The target was the bacterial growth inhibitor PemK.

Target sequence: MRRGDLVTISLPGDFGKPRPALVIQSDQFIETATVSVLLMTGTLVDAPLIRMDIVPDTDNGLRKPSQIMVDKVMTVRRDKVGEAFGRLDDKTMVSVNRALALFLGFG

Starting minibinder sequence: QSPEVRFYEGLAETILELLRSGAIKRRSDMEILARQFESIMRRLEELGQLEAVREFRREFNRELRKFRAQ

Co-folded model of the target and the binder:
Amino acid sequence: MRRGDLVTISLPGDFGKPRPALVIQSDQFIETATVSVLLMTGTLVDAPLIRMDIVPDTDNGLRKPSQIMVDKVMTVRRDKVGEAFGRLDDKTMVSVNRALALFLGFG
Amino acid sequence: QSPEVRFYEGLAETILELLRSGAIKRRSDMEILARQFESIMRRLEELGQLEAVREFRREFNRELRKFRAQ
Repeated sequence: MRRGDLVTISLPGDFGKPRPALVIQSDQFIETATVSVLLMTGTLVDAPLIRMDIVPDTDNGLRKPSQIMVDKVMTVRRDKVGEAFGRLDDKTMVSVNRALALFLGFG
Repeated sequence: QSPEVRFYEGLAETILELLRSGAIKRRSDMEILARQFESIMRRLEELGQLEAVREFRREFNRELRKFRAQ
């Protein structure tokens, strides 16, 4: 499991199906009890400052048009994180880094 | 250039790319981007990047005029 992997996660509350998420934690932190992720969704909204559109492809493993939710940083226990089903390319991860930096106030 | 300058220039470029894509339709989103952009310009000025700031502001103003014309 590495930064840029798309994984499924199980959230507390237990009423929904597993959710897709993007691993954003540095690869230098491989032994932490939790994993930091951004939630993803297939429910598309026009909110370009906090939603990044991702088109399905063979590498990312998504089945439908999806969005990264830049404002939904989550910390999830490692035992609630499923196997990676896909991965974003380096160019997309640069865009994620910059969108997240803008959202977090680094600008 | 320093890593710090490259970081802020990257953020400014991301804002300009977002504007050029046509994704920004609401005035409230434009207002957020304008404030972020000016904060980034101040940091680049503090880093001595006066010519770059002048060019970035010119580009941003061009996009703002296009937005207002819609």

All structures and outcomes described here are model predictions, and none was tested in an experiment.

## Trial 1: I24K+R43L

Ile24, in the binder's loop, rested against target Pro48, while Arg43 in helix 2 had no steady partner. Given I24K+R43L, the model expected much weaker binding than for the starting design. The variant could not be placed reliably on the target. Losing a nonpolar contact with proline may have contributed, but the mutations were not separated.

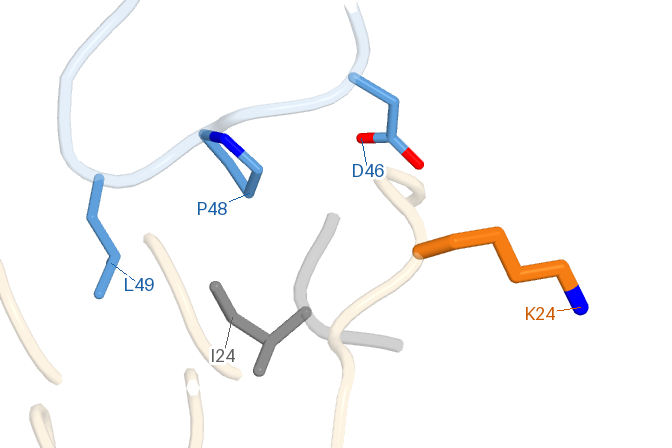
I24K, overlaid on the earlier design's pose near target Asp46, Pro48 and Leu49, with the old side chain gray, the new one orange and target residues blue. Only one of the repeated predictions is pictured each time, with dashes for its possible hydrogen bonds; the text goes by what most predictions agree on, which may be fewer bonds.

## Trial 2: I15M+A23V

Binder Ile15 in helix 1 contacted target Leu102, and loop residue Ala23 grazed target Asp46 and Pro48. The I15M+A23V change was predicted to hurt binding severely. No well-defined complex emerged. Flexible methionine may have fitted Leu102 less well, or branched valine may have crowded the loop.

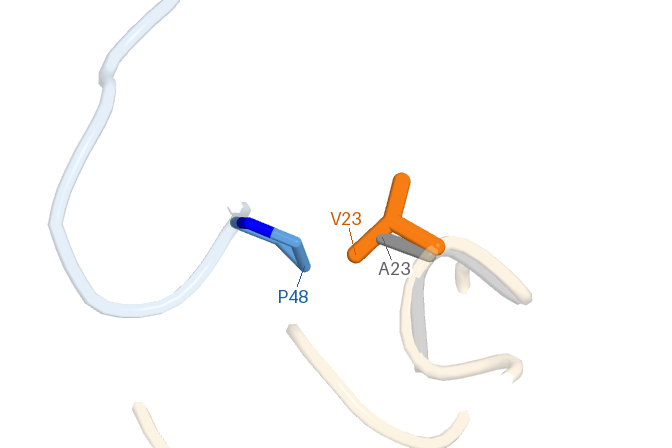
A23V beside target Pro48.

## Trial 3: Y8W+S39L

Binder Tyr8 in helix 1 brushed target Phe106, and Ser39 in helix 2 hydrogen-bonded to the backbone of target Gly107. Y8W+S39L was flagged as probably binding far more loosely than the starting design. Its position on the target was uncertain. Leucine cannot make serine's side-chain hydrogen bond, and tryptophan adds bulk, so either could have been responsible.

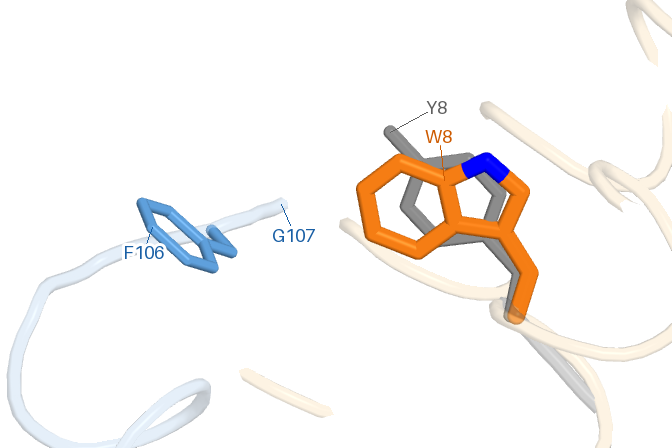
Y8W near target Phe106 and Gly107.

## Trial 4: Q36V

Binder Gln36 in helix 2 lay against target Leu102 and hydrogen-bonded to its backbone. For the Q36V variant, binding was expected to be much weaker than that of the starting design, which remained the best design so far. The model found no dependable binding arrangement. Valine is shorter and lacks an amide, which suggests that glutamine's reach or polarity mattered.

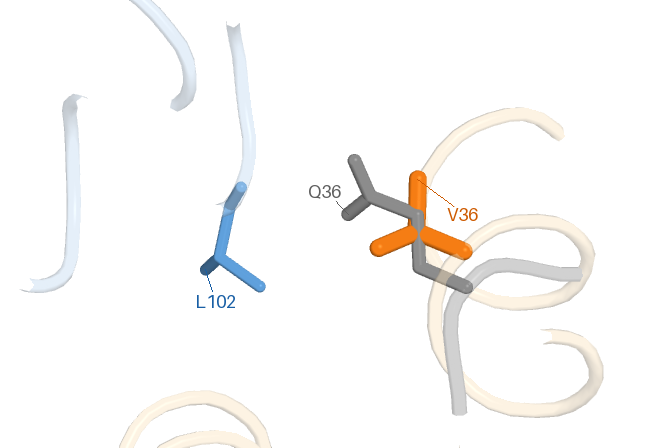
Q36V beside target Leu102.

## Trial 5: A23K+K25R

In the binder's loop, Ala23 made only glancing contact with target Asp46 and Pro48, as did Lys25 with Asp46. The predicted binding outlook for A23K+K25R was positive, and both mutations were carried forward.

Lys23 lay against Pro48 and formed a salt bridge with target Asp53, while Arg25 formed one with Asp46. Binder Arg26 also paired with Asp46, and binder Tyr8 gained contact with target Gly107. Better pairing of a basic loop with acidic target residues probably explained the gain, although neither mutation was tested alone.

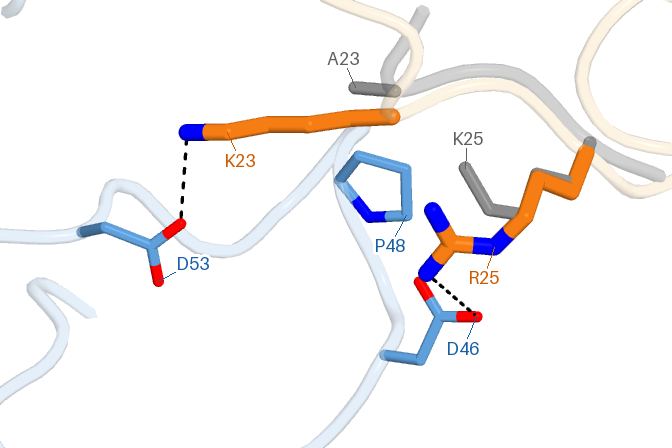
A23K+K25R with target Asp46, Pro48 and Asp53.

## Trial 6: L11F+I32V

Binder Leu11 in helix 1 sat against target Arg98 and Leu102, and Ile32 in helix 2 against target Leu49. Given L11F+I32V, the model expected greatly diminished binding relative to the best design so far. It did not settle on a reliable complex. Phenylalanine may have overfilled one hydrophobic contact, or valine may have underfilled the other.

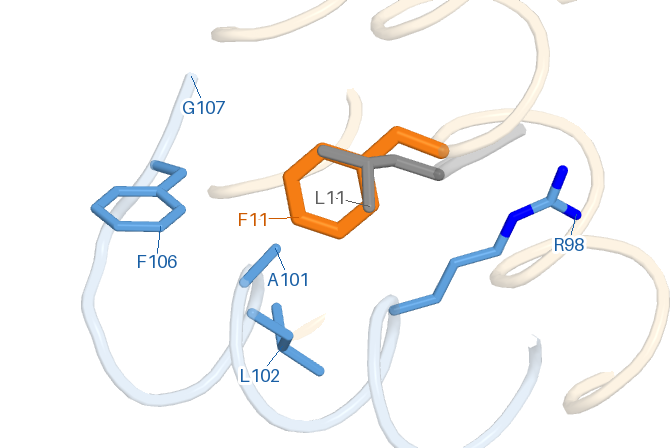
L11F among target Arg98, Ala101, Leu102, Phe106 and Gly107.

## Trial 7: F7H+D29K

Binder Phe7 in helix 1 contacted target Ala101 and Phe106, and Asp29 in helix 2 touched target Leu49. The F7H+D29K change was computed to hurt binding greatly. The variant had no trustworthy placement. Polar histidine may have suited the nonpolar patch poorly, though the charge reversal beside the binder's basic loop could also have contributed.

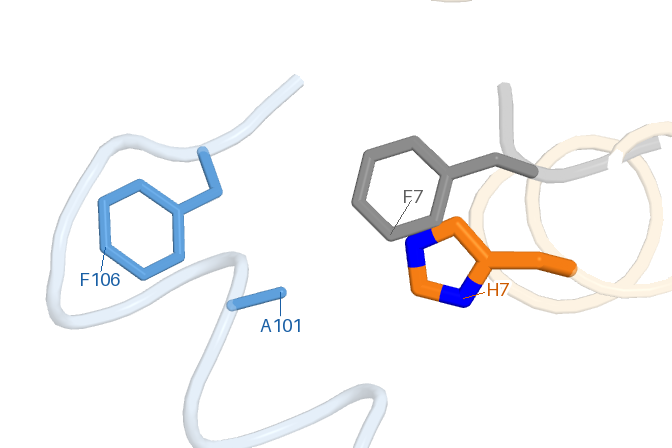
F7H beside target Ala101 and Phe106.

## Trial 8: I40V

Binder Ile40 in helix 2 rested on target Gly107. The model flagged I40V as probably indistinguishable in binding from the best design so far, and it was not kept. Valine preserved the contact, suggesting that isoleucine's extra carbon added little.

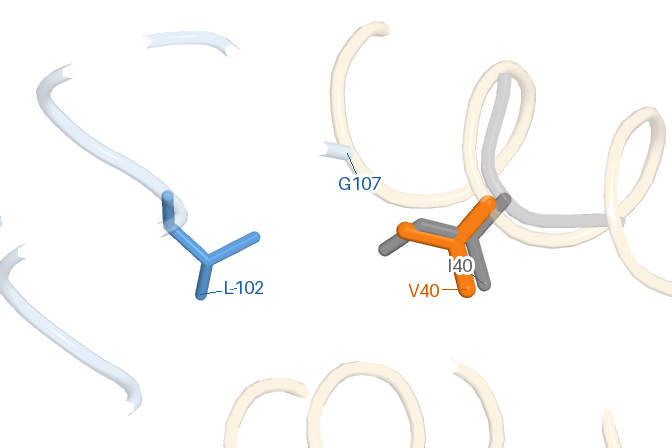
I40V near target Leu102 and Gly107.

## Trial 9: Y8Q+L33A

Binder Tyr8 now contacted target Gly107, and Leu33 in helix 2 lay against target Leu49. For the Y8Q+L33A variant, binding was expected to be stronger than that of the best design so far, and both mutations were retained.

Gln8 kept the Gly107 contact and hydrogen-bonded to the backbone of target Phe106, whereas Ala33 scarcely reached Leu49. Binder Thr14 gained contact with target Leu102, and binder Arg43 met Gly107 and bonded to its backbone. The binder lost the salt bridge from Lys23 to target Asp53, along with the contacts of Ile24 with target Pro48 and Asp29 with Leu49. New backbone hydrogen bonds may have outweighed these losses, but the gain could be assigned only to the pair.

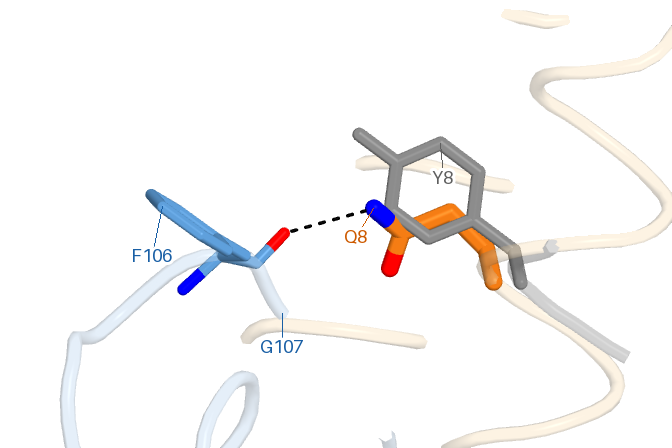
Y8Q beside target Phe106 and Gly107.

## Trial 10: R43K

In this comparison, binder Arg43 touched target Gly107 and hydrogen-bonded to the backbone of Gly105, Phe106 and Gly107. The modelled binding outlook for R43K was neutral, so arginine stayed. Lysine kept all but the Gly105 bond, suggesting that either long, basic side chain could serve this end of the target chain.

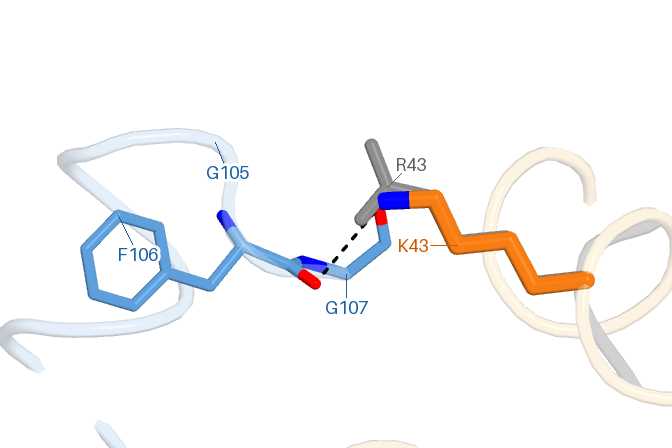
R43K with target Gly105, Phe106 and Gly107.

## Trial 11: T14Y

Binder Thr14 in helix 1 contacted target Arg98 and Leu102. Given T14Y, the model expected improved binding, and the variant became the best design so far.

Tyr14 kept those partners and extended to Ser95 and Ala99 on the same target helix. Binder Lys23 regained its salt bridge with target Asp53, while binder Asp29 came close to the like-charged target Asp46. The aromatic ring probably helped by covering helical surface beyond threonine's reach.

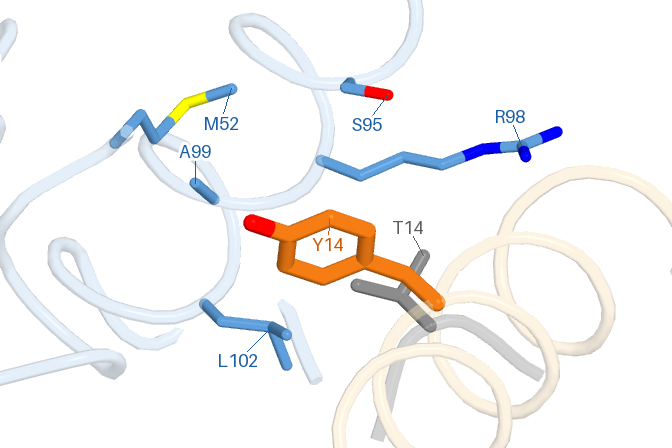
T14Y with target Met52, Ser95, Arg98, Ala99 and Leu102.

## Trial 12: L11W

Binder Leu11 still lay against target Arg98 and Leu102. The L11W change was predicted to hurt binding severely and was discarded.

Trp11 contacted target Ala101, Leu102, Phe106 and Gly107, and binder Asp29 regained target Leu49. However, binder Gln8 lost its Phe106 hydrogen bond and Gly107 contact, and binder Tyr14 lost Leu102. The large indole appeared to make its contacts at the expense of its neighbours.

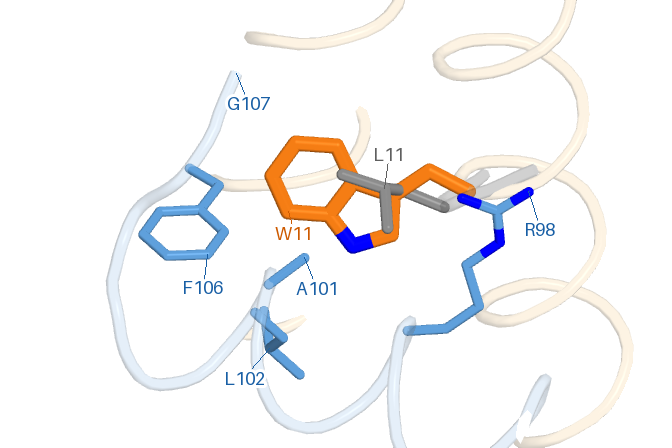
L11W among target Arg98, Ala101, Leu102, Phe106 and Gly107.

## Trial 13: R43K

With Tyr14 in place, binder Arg43 touched target Gly107 and bonded to its backbone. R43K was flagged as probably binding much like the best design so far and was not adopted. Lysine retained these interactions and added a backbone hydrogen bond to target Phe106, apparently without net benefit.

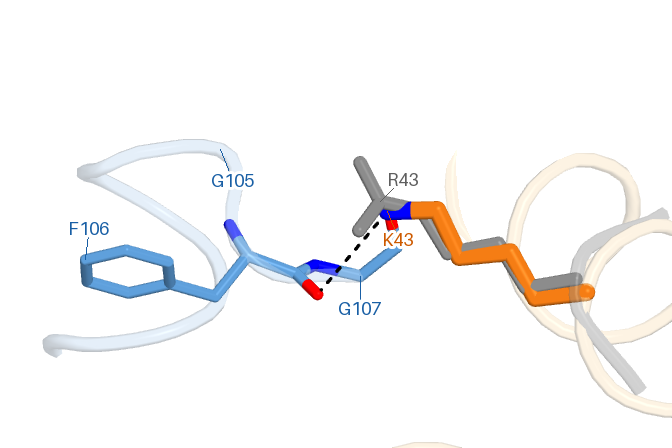
R43K near target Gly105, Phe106 and Gly107.

## Trial 14: A33G+R43K

Binder Ala33 only skimmed target Leu49, while Arg43 engaged target Gly107 as before. For the A33G+R43K variant, binding was expected to be on par with the best design so far, which was left unchanged. Gly33 also skimmed Leu49, and Lys43 bonded to the backbone of target Phe106 and Gly107. The alanine methyl group therefore seemed to contribute little.

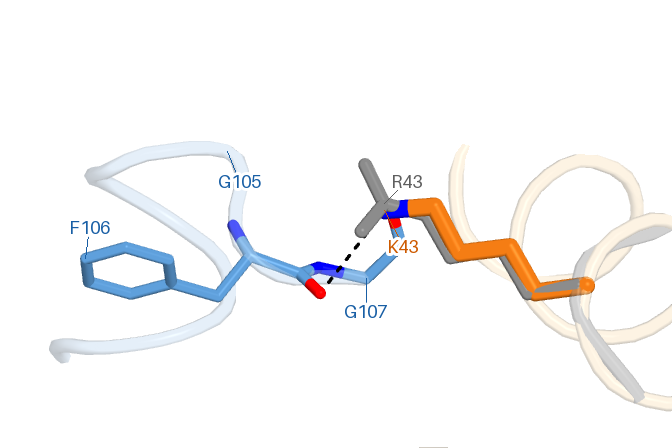
R43K beside target Gly105, Phe106 and Gly107.

## Trial 15: R26K+R43K

Binder loop residue Arg26 formed a salt bridge with target Asp46, and Arg43 bonded to target Gly107. The predicted binding outlook for R26K+R43K was neutral, and neither mutation was kept. Lys26 exchanged the salt bridge for a hydrogen bond to the Asp46 backbone, and Lys43 again reached target Phe106 and Gly107. Preserving positive charge may have been sufficient.

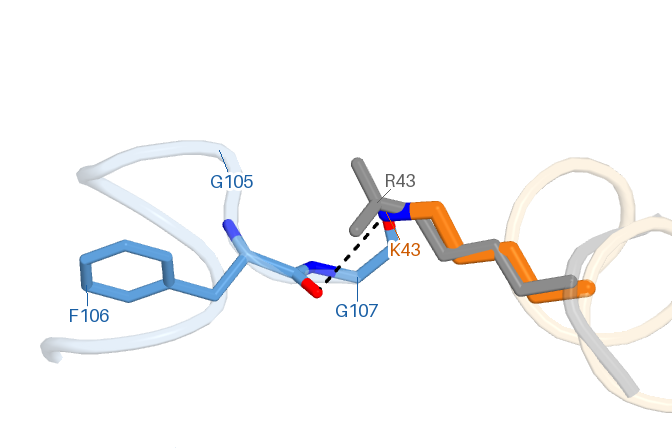
R43K alongside target Gly105, Phe106 and Gly107.

## Trial 16: I40W

Binder Ile40 lay against target Gly107. Given I40W, the model expected sharply diminished binding, so isoleucine was retained.

Trp40 contacted target Leu102 and Gly107 and bonded to the Phe106 backbone, and binder Asp29 touched target Leu49. Meanwhile, binder Phe7 lost target Ala101 and Phe106, and binder Gln8 lost its Phe106 hydrogen bond. Since the smaller valine had been tolerated, tryptophan's bulk probably displaced these helix 1 contacts.

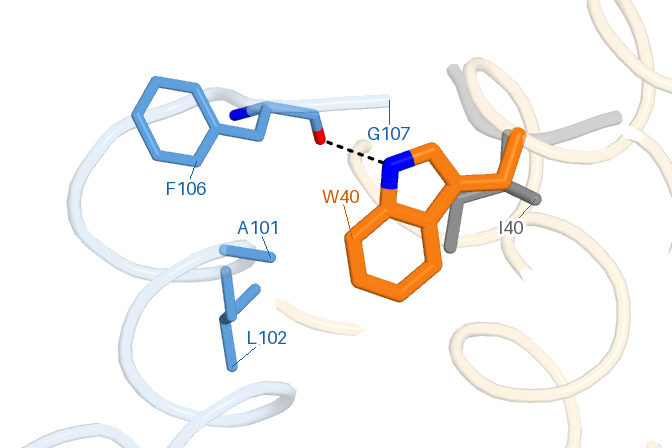
I40W among target Ala101, Leu102, Phe106 and Gly107.

## Trial 17: E4A

Binder Glu4 in helix 1 had no lasting contact with the target. The E4A change was predicted to be neutral for binding and was not kept. Alanine likewise found no partner, consistent with a position outside the interface.

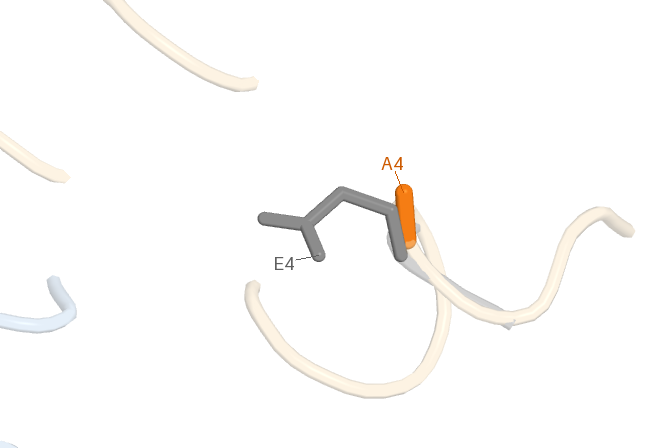
E4A, with no target residue close enough to be drawn.

## Overall best design

The best design came from trial 11 and carried Y8Q+T14Y+A23K+K25R+L33A. It was predicted to bind far better than the starting design, and its interface was modelled with confidence.

Final sequence: QSPEVRFQEGLAEYILELLRSGKIRRRSDMEIAARQFESIMRRLEELGQLEAVREFRREFNRELRKFRAQ

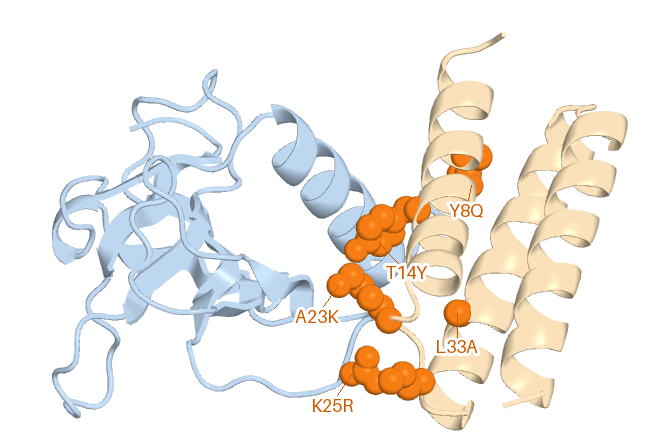
The final complex, with the target pale blue, the binder pale orange and side chains that differ from the start as orange spheres.

## What the predictions favored

Along the target helix from Ser95 to Leu102, the predictions favored close-fitting hydrophobic and aromatic side chains: binder Phe7, Leu11, Tyr14 and Ile15. Tyr14 was the only improvement traced to a single mutation. Binder position 36 favored glutamine over valine, although Gln36 finally contacted Leu102 without its original hydrogen bond.

At target Phe106 and Gly107, they favored hydrogen-bond donors directed at the backbone: binder Gln8, Ser39 and either arginine or lysine at 43, with isoleucine or valine at 40. Opposite target Asp46 and Asp53, they favored a basic binder loop bearing Lys23, Arg25 and Arg26. Binder Ile32 supplied a nonpolar contact with target Leu49, while position 33 could be small.

The clearest substitutions to avoid were valine at 36 and tryptophan at 11 or 40, where new contacts came with the loss of existing ones. I24K+R43L, I15M+A23V, Y8W+S39L, L11F+I32V and F7H+D29K were also strongly disfavored, although the responsible member of each pair remained unresolved.